# Designing a minibinder against a Nocardiopsis YrhB domain

The target was a YrhB domain-containing protein from Nocardiopsis, and the sequence used may represent just one domain of it.

Target sequence: MSQLDRESALAKAEEFLASESKEWKHKDIKIIHDKAFQHEGRLIAPYNTVSYLNTGKMEHGLVGNVPIEVDMETGECEFIDIMKVLDYRDMGYPI

The starting binder was a 65-residue design with two helices joined by a loop.

Starting sequence: SEEERRERRERYIRRFLRYYRELQEAFREYAREYGEEVSDEFRRSFREDMEKMVRAFLEFLERNR

Here is the predicted structure of the unmutated complex.
């Protein structure tokens, strides 16, 4: 049983993203809440720019970025490995 | 065994190359649709992002020799 609920885990991911993205050239980067999913005690939280999410234009968005993983027991966050992205895609998750 | 490591490494490479090609195709489709609006700056940025992704993958391969 995880110690965080989904909304708390999403909030942790938003905090982590805000901190890690301070020096990135793109601004207004947000977690995509309705694409986040849980797998084996972790919440996997994809993100992109507000502009991309509103327009669908690849030029406005991030390319090749990897989601944030939130440990549901501890709240610890990290960017996932590119191979985990490929694993989740093979499993049919919306990533 | 060395053979098992080689086969696992080959599978990683194959899966990564498939994903890499998918991103390149997505870019080409975008450029085709928005041709005149696609700046040289964006083309360069995309190339740089792809190169960063390749570098990250090569580092993954080294960690998993």
């Amino acid at each position: 049983m995880s110690q965080l609920d989904r909304e708390s885990a999403l909030a942790k991911a938003e905090e982590f993203l805000a901190s890690e993205s301070k020096e990135w050239k793109h601004k207004d980067i947000k977690i995509i809440h309705d694409k986040a999913f849980q797998h084996e005690g972790r919440l996997i939280a994809p993100y992109n720019t507000v502009s991309y999410l509103n327009t669908g234009k690849m030029e406005h968005g991030l390319v090749g970025n990897v989601p944030i993983e939130v440990d549901m027991e501890t709240g610890e966050c990290e960017f996932i490995d590119i191979m985990k992205v490929l694993d989740y895609r093979d499993m049919g998750y919306p990533i | 065994s060395e053979e098992e490591r080689r086969e696992r490494r080959e599978r990683y490479i194959r899966r990564f190359l498939r994903y890499y090609r998918e991103l390149q195709e997505a870019f080409r489709e975008y450029a085709r649709e928005y041709g005149e609006e696609v700046s040289d700056e964006f083309r360069r940025s995309f190339r740089e992002d792809m190169e960063k992704m390749v570098r990250a993958f090569l580092e993954f391969l080294e960690r998993n020799r």

The site on the target combined hydrophobic residues (Met58, Leu62, Val63, Ile82, Met83, Val85, Leu86) with charged ones (Lys25, Lys57, Glu59, Asp81, Asp87, Arg89, Asp90), spread over helices and loops. Every structure and binding outcome described here was computed, not measured. Edits always refer to binder residues.

## Trial 1: E37D

E37D, in the binder's loop, was predicted to be neutral. Glu37 only grazed target Glu59, and the shorter aspartate did the same with the same charge. The starting design stayed in place.

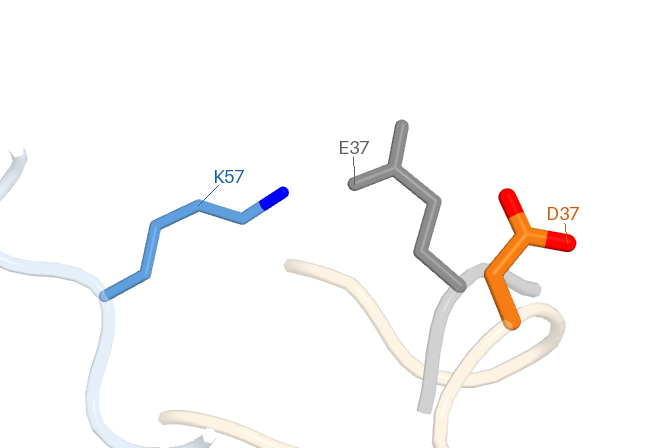
E37D near target Lys57, with the old side chain gray, the new one orange and target residues blue. These views use one predicted model apiece and draw its polar contacts as dashes; the discussion ignores those that don't recur across predictions.

## Trial 2: Y19E

With Y19E, in the first helix, predicted affinity fell sharply. Tyr19 had rested against target Ile82, Leu86 and Arg89, whereas the variant could not be placed reliably. Glutamate might pair with an arginine, but it probably could not replace a broad ring covering two hydrophobic side chains. The edit was dropped.

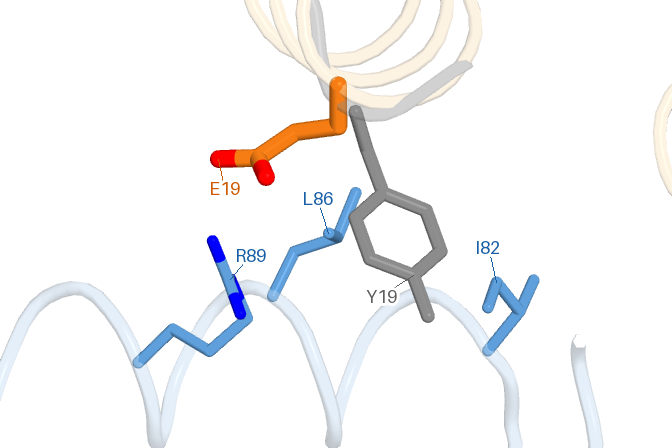
Y19E laid onto the earlier pose, with target Ile82, Leu86 and Arg89.

## Trial 3: Y12D

Y12D, also in the first helix, came out ahead in the prediction. Aspartate touched target Met83 as tyrosine had, and binder Arg15 gained a hydrogen bond to the backbone of target Leu86. The ring thus seemed dispensable, and the smaller residue may have let the helix settle differently. This became the best design so far.

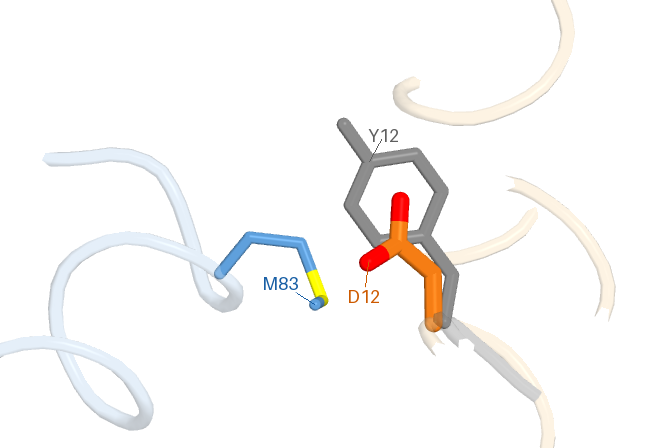
Y12D beside target Met83.

## Trial 4: Y30I/E37Q/E48T

Computed binding went down steeply with Y30I/E37Q/E48T, and no dependable pose emerged. Tyr30, in the first helix, had lain against target Lys57, Met58 and Glu59. Glu37 had made little contact, and Glu48, in the second helix, none that persisted. Losing the ring was a plausible cause, though the three effects could not be separated. None of the edits was kept.

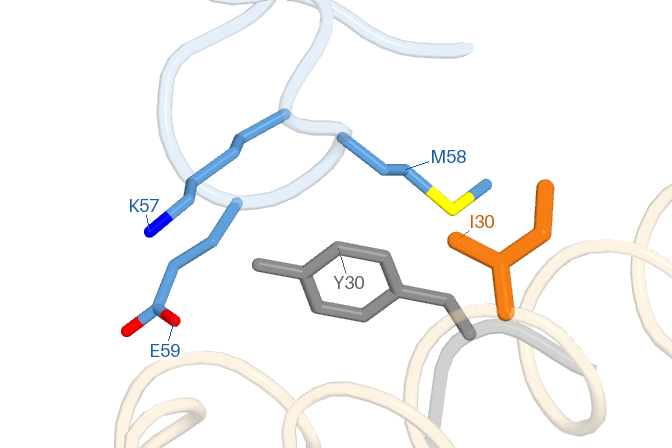
Y30I laid onto the earlier pose, with target Lys57, Met58 and Glu59.

## Trial 5: E37D

On the Y12D background, E37D again left predicted affinity about level. Either acidic side chain merely brushed target Glu59, and the best design so far was unchanged.

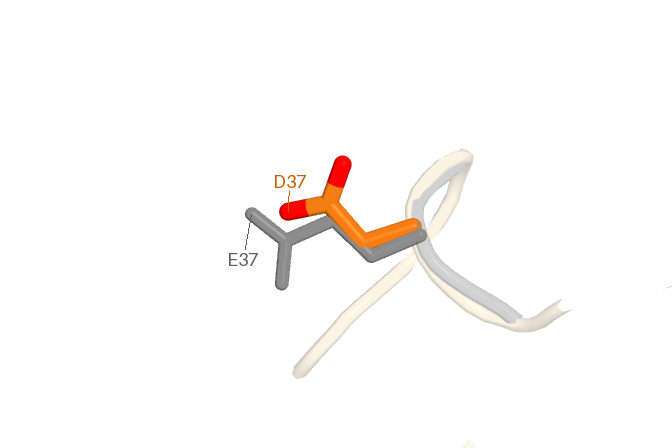
E37D, with no target residue close enough to draw.

## Trial 6: R15H/Y19E/A26P

R15H/Y19E/A26P, all in the first helix, was expected to be a far weaker binder and was discarded. Its placement was uncertain. Arg15 had packed and hydrogen-bonded with target Leu86 and formed salt bridges to Asp87 and Asp90, a role ill suited to the shorter, mostly uncharged histidine. Proline could have distorted the helix where Ala26 skimmed target Met58. Y19E had already been deleterious alone, however, so the cost of the other two edits remained unknown.

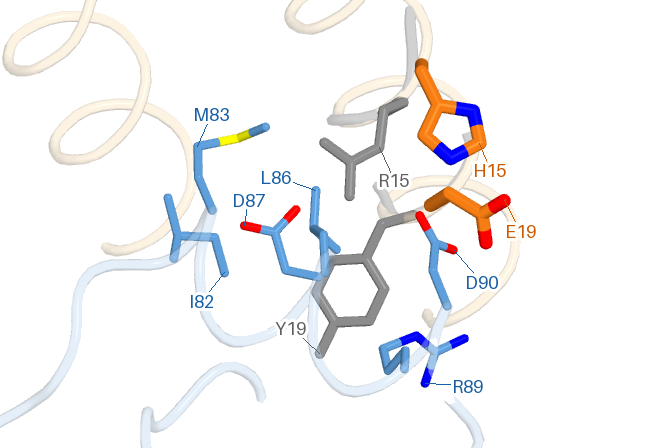
R15H and Y19E laid onto the earlier pose, with target Ile82, Met83, Leu86, Asp87, Arg89 and Asp90.

## Trial 7: D12Y/F42G/R65P

D12Y/F42G/R65P came out far behind in the prediction, without a trustworthy pose. It undid the earlier edit beside target Met83, removed a second-helix ring that lay on target Met58 and Glu59, and replaced a terminal arginine that had no lasting target contact. No single edit could be blamed, and the set was rejected.

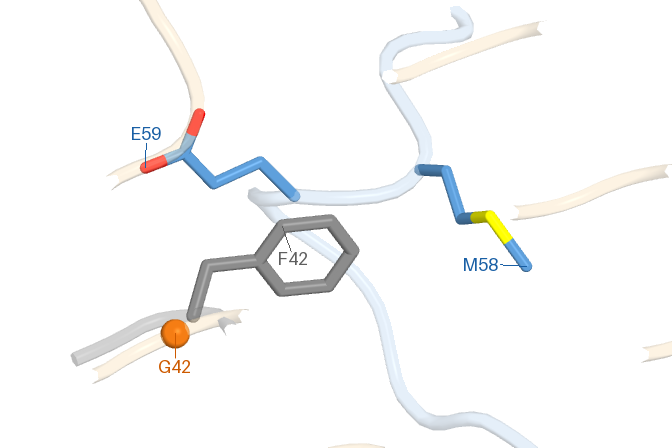
F42G laid onto the earlier pose, with target Met58 and Glu59.

## Trial 8: F60V

F60V, late in the second helix, was predicted to be strongly deleterious. Phe60 had packed against target Met83, and the valine variant had no well-defined position on the target. The smaller side chain may have covered the methionine poorly in this background, but no reliable contacts were available to check that. The Y12D design remained the best so far.

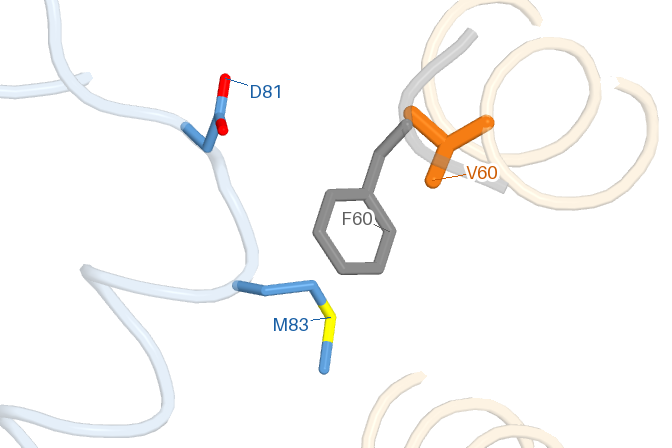
F60V laid onto the earlier pose, with target Asp81 and Met83.

## Trial 9: I13T/E37D/R65P

Predicted affinity rose with I13T/E37D/R65P. Position 13, in the first helix, and position 65, at the terminus, had no stable target contact before or after, while position 37 still only grazed target Glu59. The contacts therefore did not explain the gain. E37D alone had been neutral, and the other two were not tested singly. All three were carried forward.

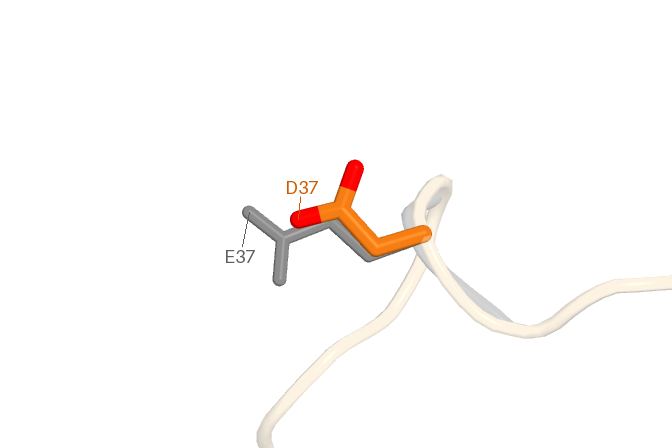
E37D, with no target residue within drawing range.

## Trial 10: Y19N/S39K/S45Q

Y19N/S39K/S45Q sent computed binding far down and left the pose in doubt. Asparagine offered little hydrophobic surface for target Ile82 and Leu86. The other edits replaced two hydrogen-bonding serines: Ser39, in the loop, had bonded to target Glu59, and Ser45, in the second helix, to target Lys25. Any of these changes could have contributed, and none was retained.

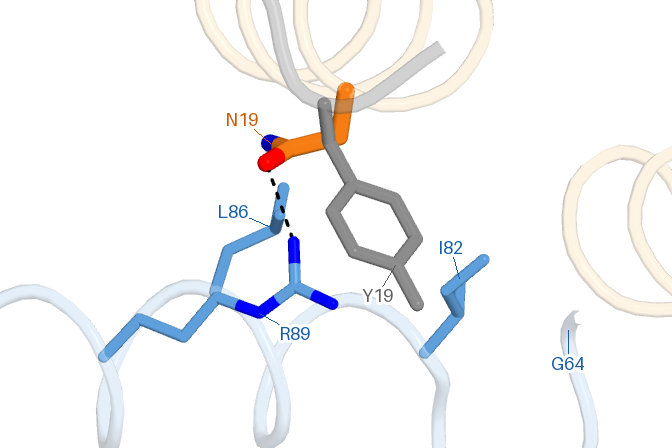
Y19N with target Gly64, Ile82, Leu86 and Arg89.

## Trial 11: F16A/Y19Q/D37S

F16A/Y19Q/D37S was expected to bind much more weakly and was set aside. No convincing complex was modelled. Phe16 and Tyr19, a turn apart in the first helix, had both touched target Ile82, whereas Asp37 had hardly met the target. Removing both rings probably uncovered that hydrophobic patch, although neither loss was isolated here.

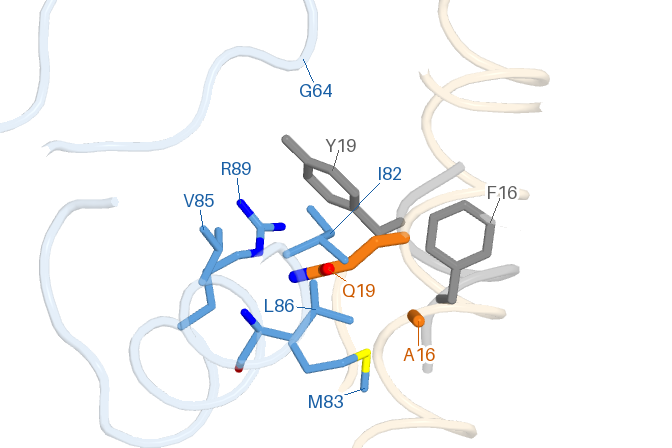
Y19Q and F16A laid onto the earlier pose, with target Gly64, Ile82, Met83, Val85, Leu86 and Arg89.

## Trial 12: Y30L

Y30L caused a large fall in predicted affinity. Leucine kept tyrosine's contacts with target Met58 and Glu59 but lost Lys57, and binder Ser39 lost its hydrogen bond to Glu59. New packing of binder Ala26 on target Met58 and binder Asp49 on target Val63 did not compensate. Hydrophobicity alone seemed insufficient at this partly charged patch, where tyrosine offered more reach and a polar tip. Tyr30 stayed.

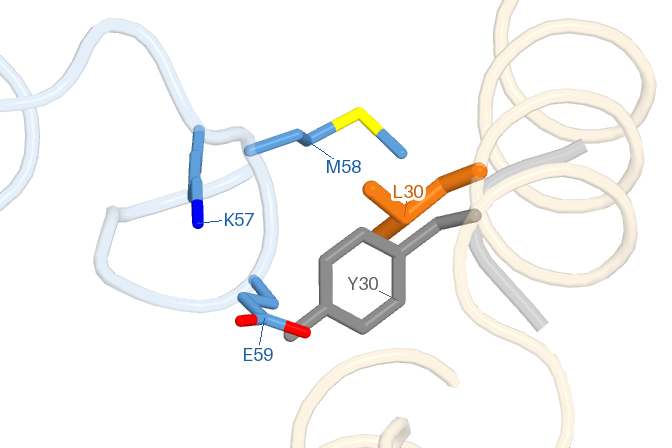
Y30L with target Lys57, Met58 and Glu59.

## Trial 13: F60V

Made on the design carrying I13T/E37D/R65P, F60V was predicted to be beneficial. Phenylalanine had touched target Met83, and valine touched both Met83 and Asp81, perhaps by allowing a closer approach. The same edit had come out far behind in trial 8, so valine was not simply the superior residue. The reversal could reflect the changed background or variability in the prediction. The variant became the best design so far.

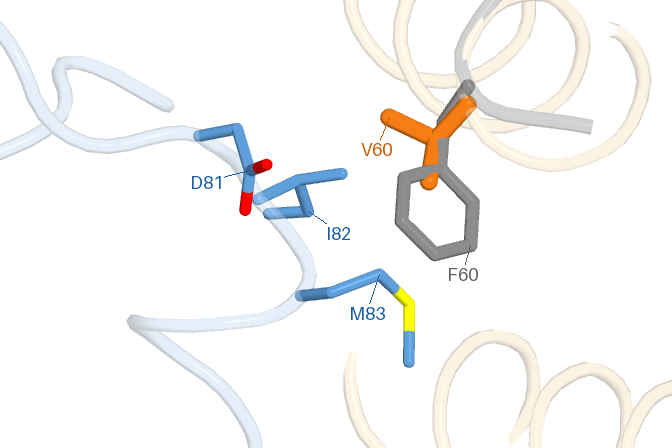
F60V with target Asp81, Ile82 and Met83.

## Trial 14: K52N

Computed binding hardly moved with K52N, in the second helix. Neither lysine nor asparagine made sustained contact with the target, which probably explained why the lost charge mattered little. The edit was not adopted.

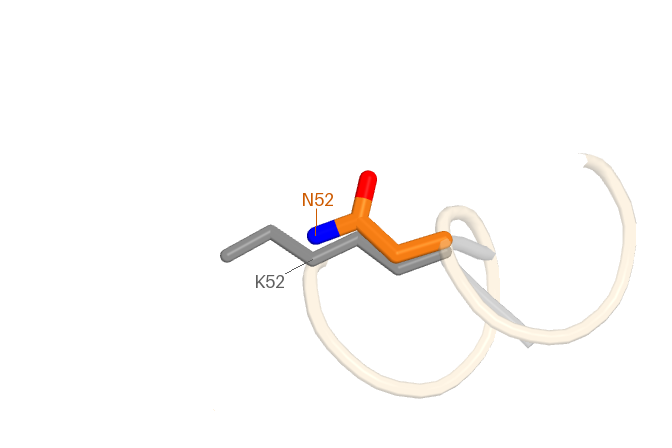
K52N, with no target residue near enough to show.

## Trial 15: A56G

A56G, a turn further along, finished roughly even in the prediction. Alanine had lightly touched target Ile82, and glycine made no steady contact, suggesting that the methyl group contributed little. Ala56 was retained.

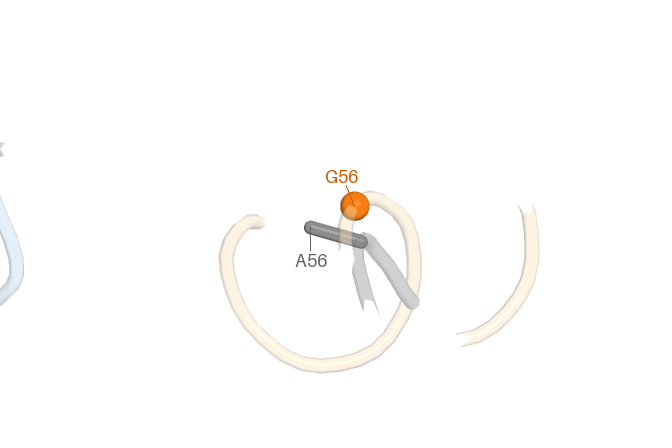
A56G, with no target residue close enough to appear.

## Trial 16: F42G

F42G on its own raised predicted affinity. Phe42 had packed against target Met58 and Glu59, while glycine only skimmed Glu59, and binder Phe46 also lost contact with Met58. In exchange, binder Leu23 packed against target Val63, binder Asp49 hydrogen-bonded to that residue's backbone, and binder Glu48 formed a salt bridge with target Lys25. Removing the ring may have let the helices shift toward these loops. The edit was kept, despite having been part of the losing combination in trial 7.

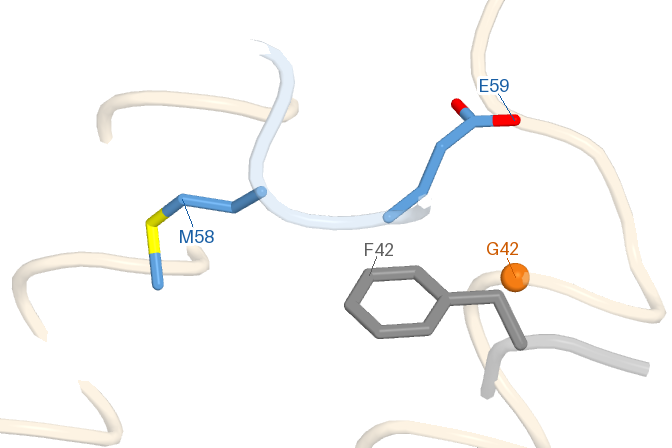
F42G with target Met58 and Glu59.

## The final design

The best design overall carried Y12D/I13T/E37D/F42G/F60V/R65P. It was expected to be a far stronger binder than the start, and its interface was modelled with confidence.

Final sequence: SEEERRERRERDTRRFLRYYRELQEAFREYAREYGEDVSDEGRRSFREDMEKMVRAFLEVLERNP

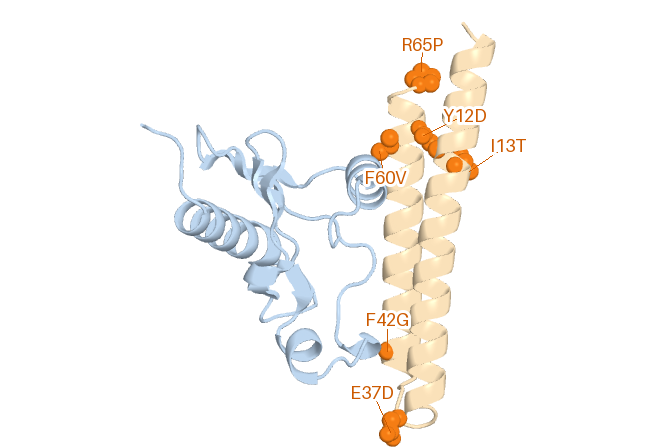
The final complex, with the target pale blue, the binder pale orange and side chains that differ from the start as orange spheres.

## What this target wants from a binder

The predictions favored two aromatic anchors in the binder's first helix: Tyr19 over target Ile82, Leu86 and Arg89, and Tyr30 over target Lys57, Met58 and Glu59. Single edits supported both. The advice is to avoid charged or small polar replacements at 19 and aliphatic ones at 30.

Other preferences rested mainly on modelled contacts. Hydrophobic binder residues covered target Ile82 and Met83 (Phe16, Met53, Phe57), Met58 (Ala26, Phe27) and Val63 (Leu23, Phe46). Around them, binder Arg15 paired with target Asp87 and Asp90, Glu22 with target Arg89, and Glu48 with target Lys25. Binder Ser39 and Asp49 supplied hydrogen bonds to target Glu59 and the Val63 backbone, respectively.

Not every ring at the interface was needed. The predictions favored smaller residues at binder positions 12, 42 and 60, though the gains at 42 and 60 appeared only in later backgrounds and should be rechecked in any new one. Positions 37, 52 and 56 tolerated the modest single edits tried.